# Reading the interface between a minibinder and a polyketide cyclase

The target is a polyketide cyclase from Actinomycetota, or possibly one domain of it: MRSNHIAMSLVINVPIEKVWAALADWESQGEWMLQTTVEVTSEIREGVGTSIAAFTGIGKFGIIDHMSVTSWNPPHVCDVIHTGKIIRGTGRFKLTSLSAQSTRFDWSEEILAPRAIFLLIAPGLYAGVRISLSALRRQLHQRK

The starting binder has 80 residues: QEDDDDDDDEEDIIIALILLPLIQDVGIFKRVENNLAGDDDDDDDDDEDERRIAKISKRFFRKHLRLFIKLLKRKRRRRR

Predicted complex (target, then binder):
Amino acid sequence: MRSNHIAMSLVINVPIEKVWAALADWESQGEWMLQTTVEVTSEIREGVGTSIAAFTGIGKFGIIDHMSVTSWNPPHVCDVIHTGKIIRGTGRFKLTSLSAQSTRFDWSEEILAPRAIFLLIAPGLYAGVRISLSALRRQLHQRK
Amino acid sequence: QEDDDDDDDEEDIIIALILLPLIQDVGIFKRVENNLAGDDDDDDDDDEDERRIAKISKRFFRKHLRLFIKLLKRKRRRRR
């Protein structure tokens, strides 16, 4: 098991505060994430110490991703640690205001996996994240 | 005083990691097949990108599926 890096960026033409609000609404992320439902499992629902479970599957068959928020700097940065058995590592989303109506979104993960396995699955992970982030962008462009 | 066999746990983790893009691919295929006329013209670039991604995902889906099945068969044989 080694740490493997994957990252992606896109521009969303809405103000940074609206992008942040959509990302911080953890349980609504299932609206745009592929095959995923998200549950906040802690009593607090935002900020450091928030616990999140994301289930990616078909019906009841799938994979659960357990996370805890380790850094919380609205409206710019959120860091998580993946605490489950299957998915382990760290994640970050970072927002940068490009203008009053435009935001750069940077997504990144460090994932523990054998390097050969990660290289095999990385194109699929890129594709899934790209489709999910495009759906988020579309959702945000429609509801300013 | 022996610990549980960590090799089985690591193999299960690897199998699950390979499963993840397979599940995501199913979602991509569904989204492209449900390519509904309903979004504005502003979303045309995203629709084209999604269609391109789906073609690429279709090519790699068989590779990931074959490896997943191979590892499941290997695990089943080891337990006999």

The site is largely hydrophobic. A helical stretch of the target displays L120, I121 and I131, with glycines at 124 and 128 and the basic R130, R137 and R138 toward one end. Nearby strands and loops add T56, I58, I63 and I86. The binder lays helix 1 across this surface, while helix 2 meets the arginines and L120.

All structures and outcomes here are computed, not measured. Each trial makes one or two swaps in the baseline, the best binder so far, and is compared with it.

## Helix 1 and the loop beyond it

Binder Q24 rests against target G128. What does Q24F do?

Predicted affinity is about the same, so the starting design remains the baseline. The ring keeps G128 and reaches target T56 and L125, but binder R31 loses its hold on target W32 and L34. The gains and losses may cancel.

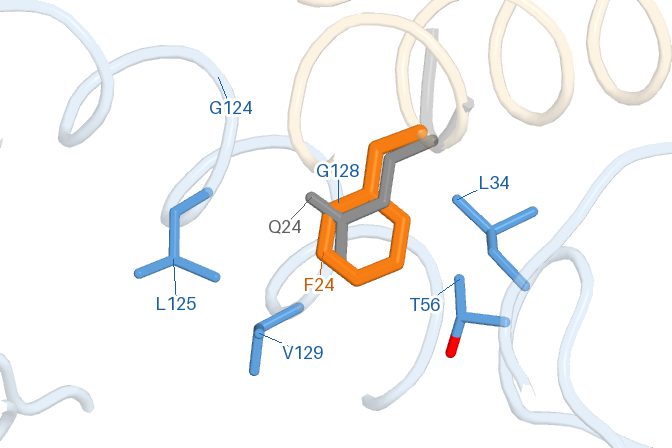
Q24F near target T56, L125 and G128, with the old side chain gray, the new one orange and target residues blue. These views use one predicted model apiece and draw its polar contacts as dashes; only those that persist from model to model count as bonds in the text.

Binder L17 grazes target I86, L112, A113 and I121, while binder R31 hydrogen-bonds to the backbone of target W32 and lies against L34 and I131. How does L17I/R31K fare?

The pair is expected to hurt and is dropped. No reliable pose emerges, so the new contacts are unknown. Isoleucine branches closer to the backbone than leucine, and lysine has less hydrogen-bonding reach than arginine; either difference could matter.

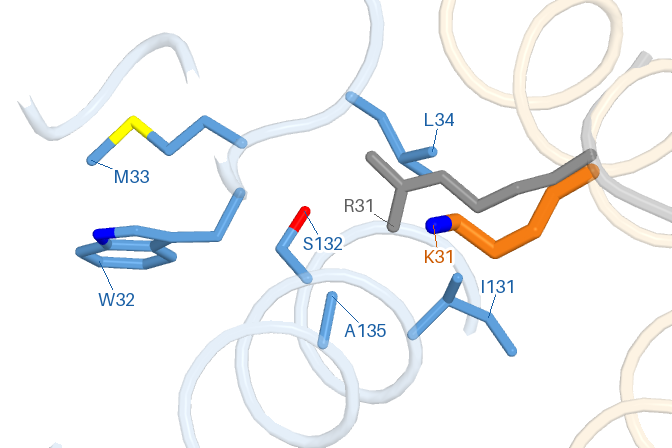
R31K beside target W32, L34 and I131.

Binder D39 and D43 sit in a loop, with no lasting target contact. What follows from D39E/D43I?

Predicted affinity barely moves, and the baseline stands. Neither new side chain settles on the target, which probably explains why even removing a charge matters so little.

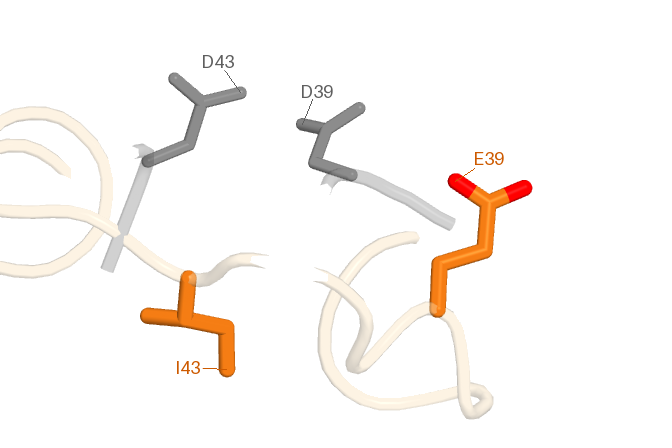
D39E/D43I, with the old binder overlaid on the new pose and no target residue near enough to draw.

Binder D25, in helix 1, also lacks a steady partner on the target. What happens with D25F?

Predicted affinity is higher, and D25F enters the baseline. The ring lies on target G124, while binder L17 gains contact with target I86 and I117, and binder I18 with target L120. Glycine leaves the helix backbone exposed, plausibly offering a flat surface that suits a ring better than a carboxylate.

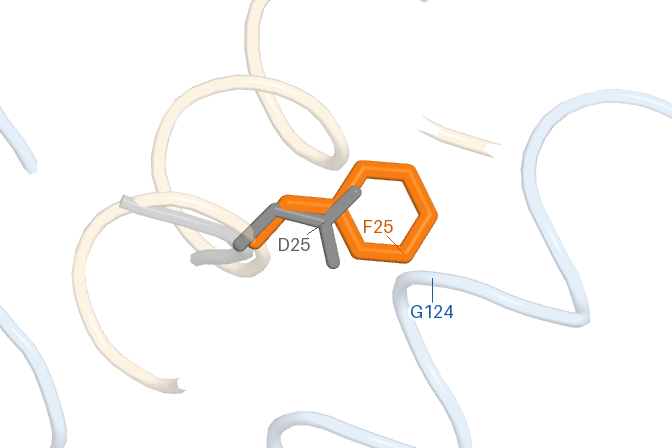
D25F next to target G124.

## Around target R138 and L120

In helix 2, binder E50 touches target I131 and forms a salt bridge with R138. What is the effect of E50R?

Predicted affinity is much lower, so glutamate stays. The arginine still touches target I131 but places its positive charge close to R138. Turning attraction into repulsion is the likely cause.

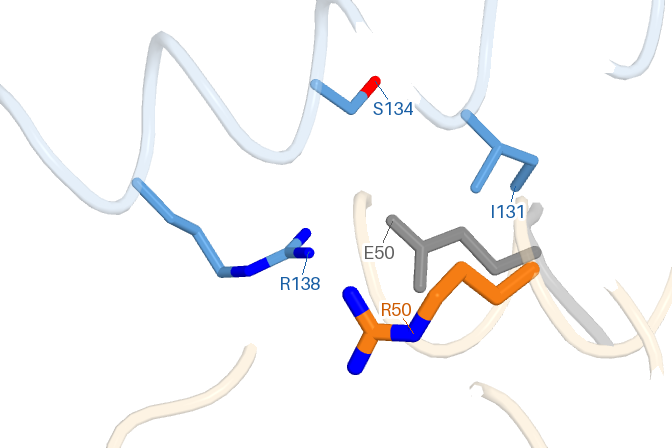
E50R with target I131, S134 and R138.

Binder I18 leans on target L120, and binder E50 on target I131 and R138. What does I18F/E50A do?

This combination is expected to hurt and is set aside. F18 touches target I117 as well as L120, though binder L17 loses I117. A50 has no salt bridge and scarcely reaches target I131. Those losses may outweigh anything the ring adds, but the trial cannot separate the swaps.

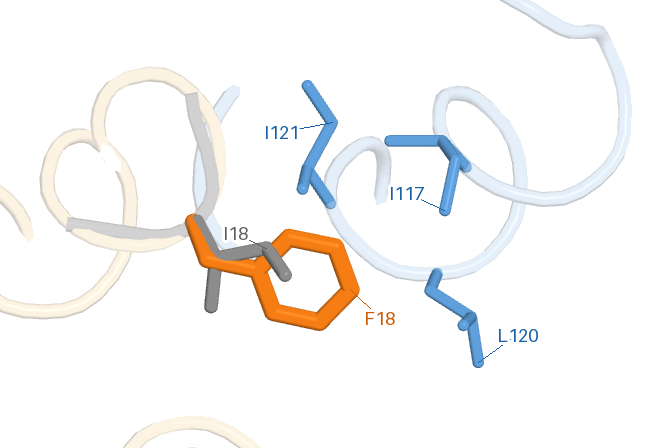
I18F among target I117, L120 and I121.

Binder E2 lies in a loop without a regular target contact, whereas binder P21 sits against target I121 and G124. How does E2Y/P21W turn out?

The result is far lower predicted affinity, and neither swap is kept. The complex cannot be modelled with confidence. One reasonable inference is that tryptophan is too large for a position so close to the target helix, although Y2 is not ruled out.

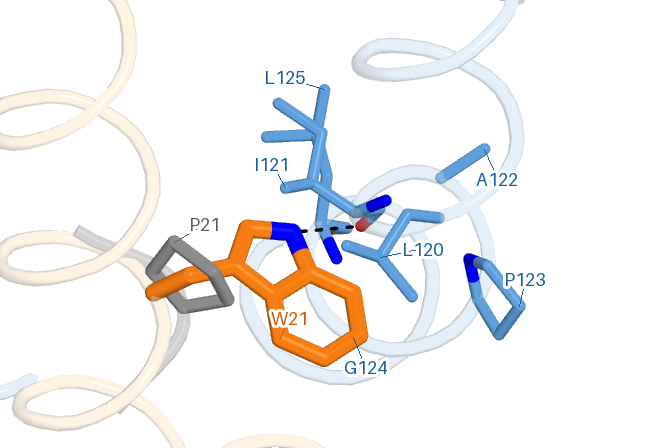
P21W by target I121, G124 and L125.

Binder H64, in helix 2, touches target L120 and hydrogen-bonds to its backbone. What comes of H64N?

It is expected to make little difference and is not adopted in this trial. Asparagine keeps the contact but loses the hydrogen bond. Other shifts, including binder K63 meeting target L120, may compensate.

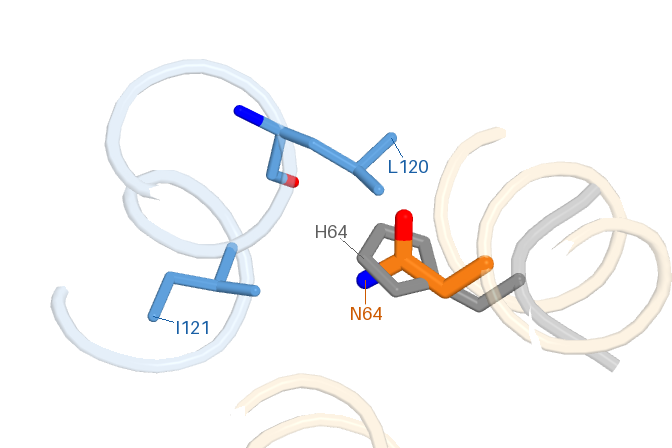
H64N alongside target L120 and I121.

Back in helix 1, binder I18 also contacts target L120. What does I18A do on its own?

Predicted affinity is lower, and isoleucine stays. Alanine hardly reaches L120; binder L19 also loses target I63, and binder P21 loses target G124. A larger hydrophobic side chain here seems to help seat the neighbouring stretch of helix.

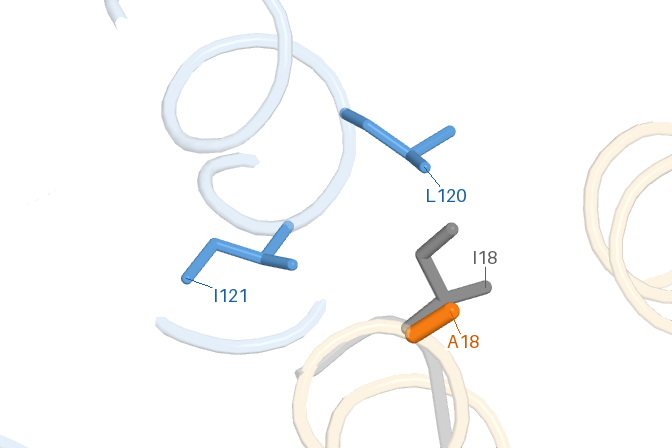
I18A opposite target L120 and I121.

## Around target I86, G128 and R130

Binder D9, early in helix 1, has no consistent target contact, while binder L17 now lies against target I86 and I117. What is the outcome of D9N/L17V?

The pair is expected to hurt badly and is discarded. There is no dependable pose to inspect. Valine is the likelier culprit, being shorter than leucine and less suited to a helix, but its effect is not isolated.

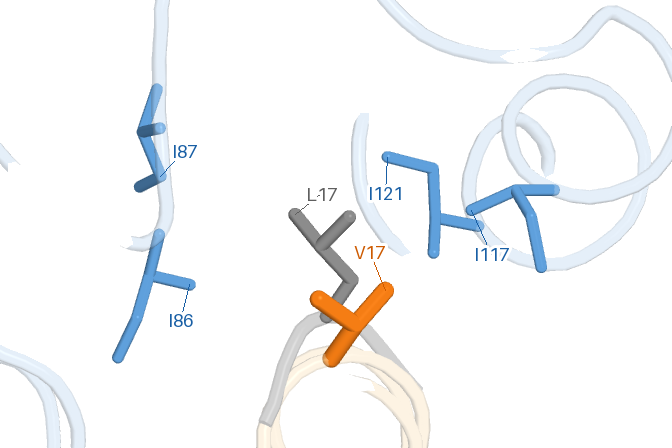
L17V amid target I86, I87, I117 and I121.

Binder D49, in helix 2, forms a salt bridge with target R130. How does D49E compare?

Predicted affinity is essentially unchanged, and the baseline keeps aspartate. The longer glutamate only brushes R130, suggesting that the exact geometry of this bridge matters little, at least while the negative charge remains.

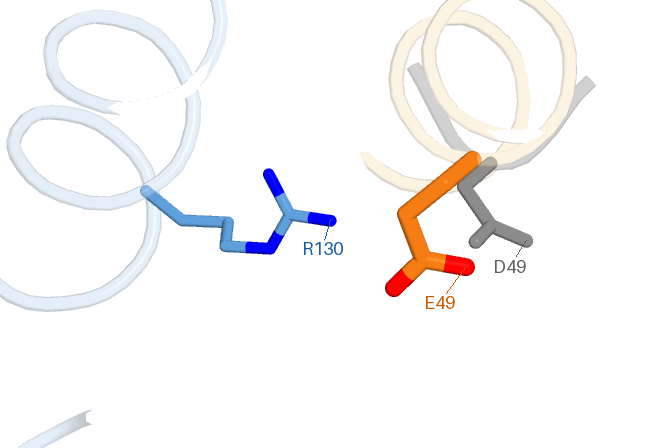
D49E near target R130.

Binder Q24 still rests on target G128. What happens with Q24V?

Valine gives lower predicted affinity and is not kept. It makes only glancing contact with target L34, G124 and G128, and binder P21 loses G124. Since phenylalanine is tolerated here, the trouble is probably valine's short reach or its branching near the backbone, more than lost polarity.

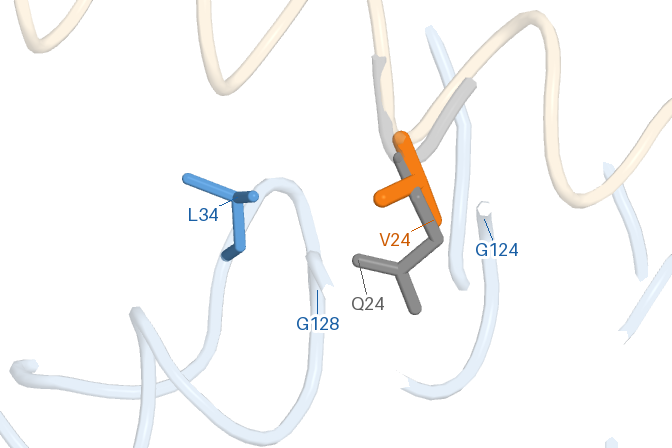
Q24V with target L34, G124 and G128.

Binder L17 contacts target I86 and I117, and binder I53, in helix 2, contacts target A127 and I131. What does L17A/I53K bring?

Predicted affinity falls steeply, leaving the baseline as it is. No trustworthy pose is available to show why. Alanine may leave a gap, and lysine may force a charge against a hydrophobic patch; either or both could be responsible.

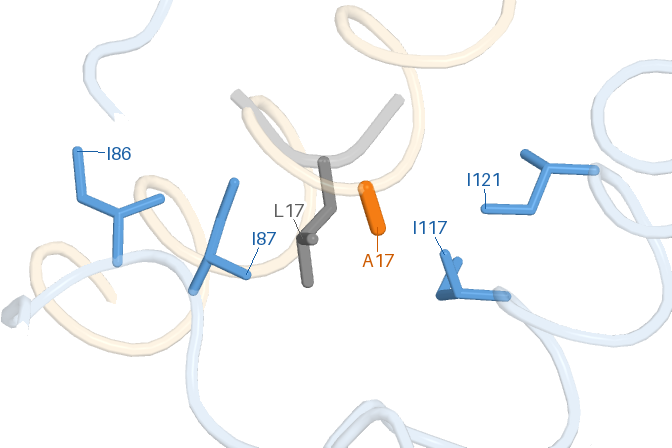
L17A among target I86, I87, I117 and I121.

## The centre and rim of the site

In helix 1, binder L20 lies on the target's strand residues T56 and I63, and binder N35 just grazes target R138. How does L20Y/N35R fare?

The pair is expected to help and joins D25F in the baseline. Y20 keeps both contacts and adds target L125, while binder I23 gains target I58 and binder F25 gains target P123. R35 lies against target R138 despite their like charges. Fuller packing by tyrosine is a plausible explanation, but neither swap can be credited alone.

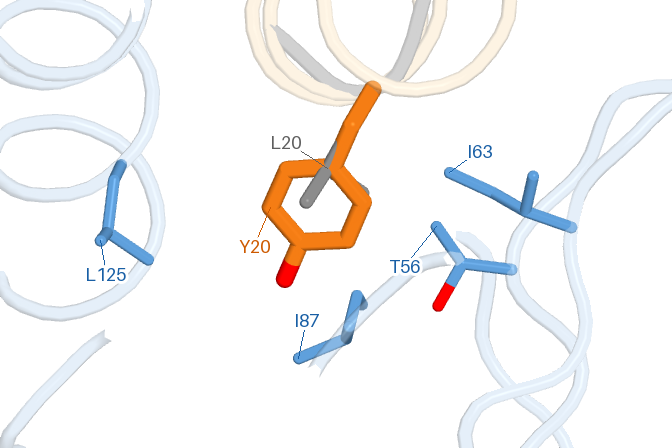
L20Y beside target T56, I63, I87 and L125.

Binder P21 touches target I121 and G124, and binder H64 holds target L120 by packing and a backbone hydrogen bond. What does P21S/H64N do?

Predicted affinity is higher, and both swaps are carried forward. S21 touches I121, and this time N64 keeps the hydrogen bond. Binder E10 and I13 gain target M1, and binder I14 gains target P114. H64N alone makes little difference on an earlier baseline, which points tentatively to serine: it stays small while restoring a backbone hydrogen-bond donor that proline denies the helix.

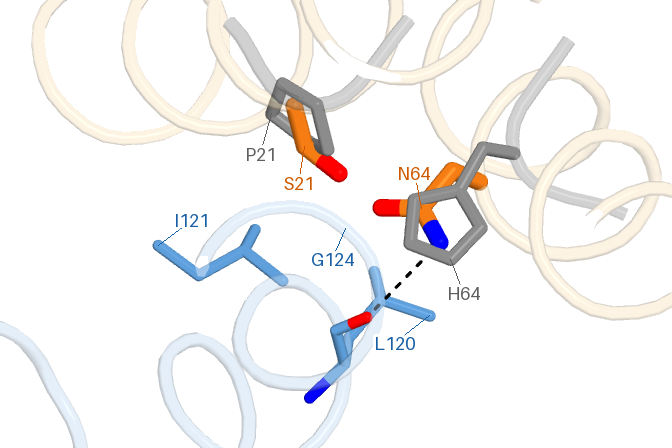
P21S/H64N with target L120, I121 and G124.

Binder I14 sits against target P114 and I117, while binder E50 still touches target I131 and pairs with R138. What results from I14L/E50N?

Predicted affinity holds about level, so the baseline does not change. L14 keeps the same partners, and N50 keeps I131 without the salt bridge. Binder D44 and D47 now pair with target R138, which may cover the loss.

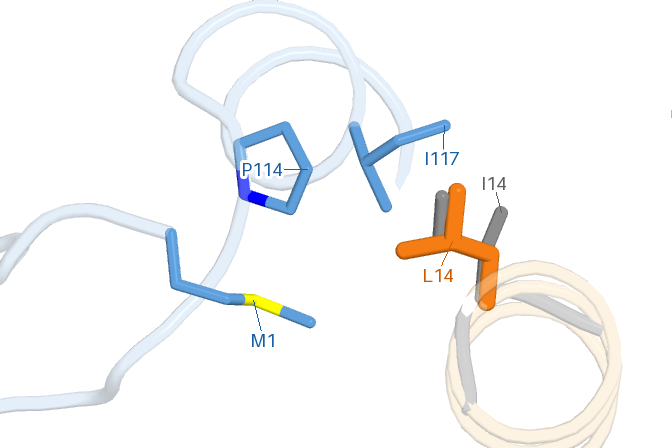
I14L near target M1, P114 and I117.

In helix 1, binder E10 contacts target M1, and binder K30 skims target Q35. What is the effect of E10F/K30R?

The pair is expected neither to help nor to hurt and is left out. F10 adds target P114, R30 only brushes target Q35 and I58, and binder I13 loses M1. These peripheral contacts appear to count for little.

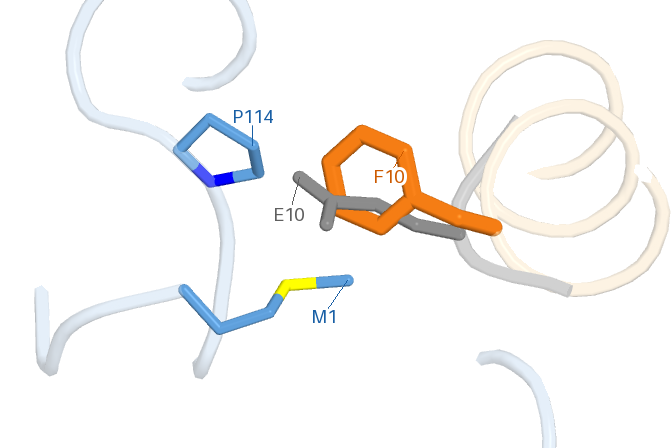
E10F beside target M1 and P114.

Binder D9 has no settled contact with the target. What does D9E do?

Predicted affinity stays much the same, and aspartate remains. Glutamate just reaches target K85, probably too loosely for the opposite charges to contribute much.

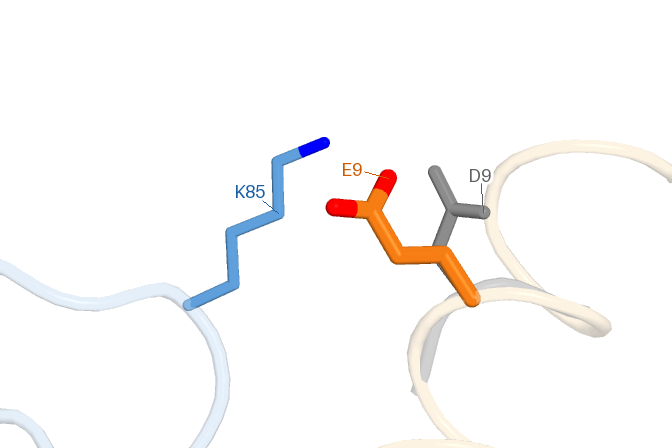
D9E next to target K85.

## The whole interface

The best design carries L20Y/P21S/D25F/N35R/H64N, and its predicted affinity is far higher than that of the start.

Its sequence is: QEDDDDDDDEEDIIIALILYSLIQFVGIFKRVENRLAGDDDDDDDDDEDERRIAKISKRFFRKNLRLFIKLLKRKRRRRR

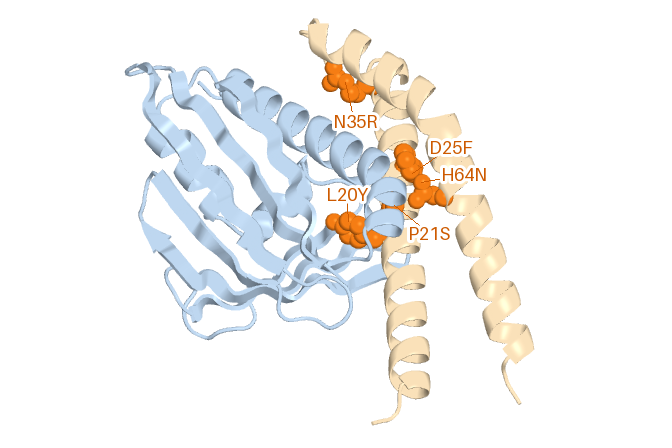
The final complex, with the target pale blue, the binder pale orange and side chains that differ from the start as orange spheres.

The predictions favor a binder whose helix 1 fits closely against the target's hydrophobic surface. An aromatic ring at binder position 25, over target G124 and P123, is the one gain traced to a single swap. Tyrosine at 20, against target T56, I63 and I87, and a small serine at 21, beside target I121, are favored together with their partner swaps, N35R and H64N. Binder position 18 prefers a sizeable hydrophobic side chain, and 24 accepts glutamine or phenylalanine. Leucine is the safest choice at 17, although every replacement there comes with a second swap. Binder I23, V26, I28 and R31 also line the modelled interface but are not tested individually.

On helix 2, the predictions favor acidic residues facing target R130, R137 and R138, with some freedom in which ones form the bridges. They also support keeping hydrophobic I53 against target A127 and I131, and either histidine or asparagine at 64 beside target L120.

The binder changes to avoid are a positive charge at 50, alanine at 18 and valine at 24. Paired trials also cast doubt on a bulky residue at 21, a shorter one at 17, alanine at 50 and lysine at 53. The swaps tried in the connecting loop and at positions 9 and 10 bring no predicted gain.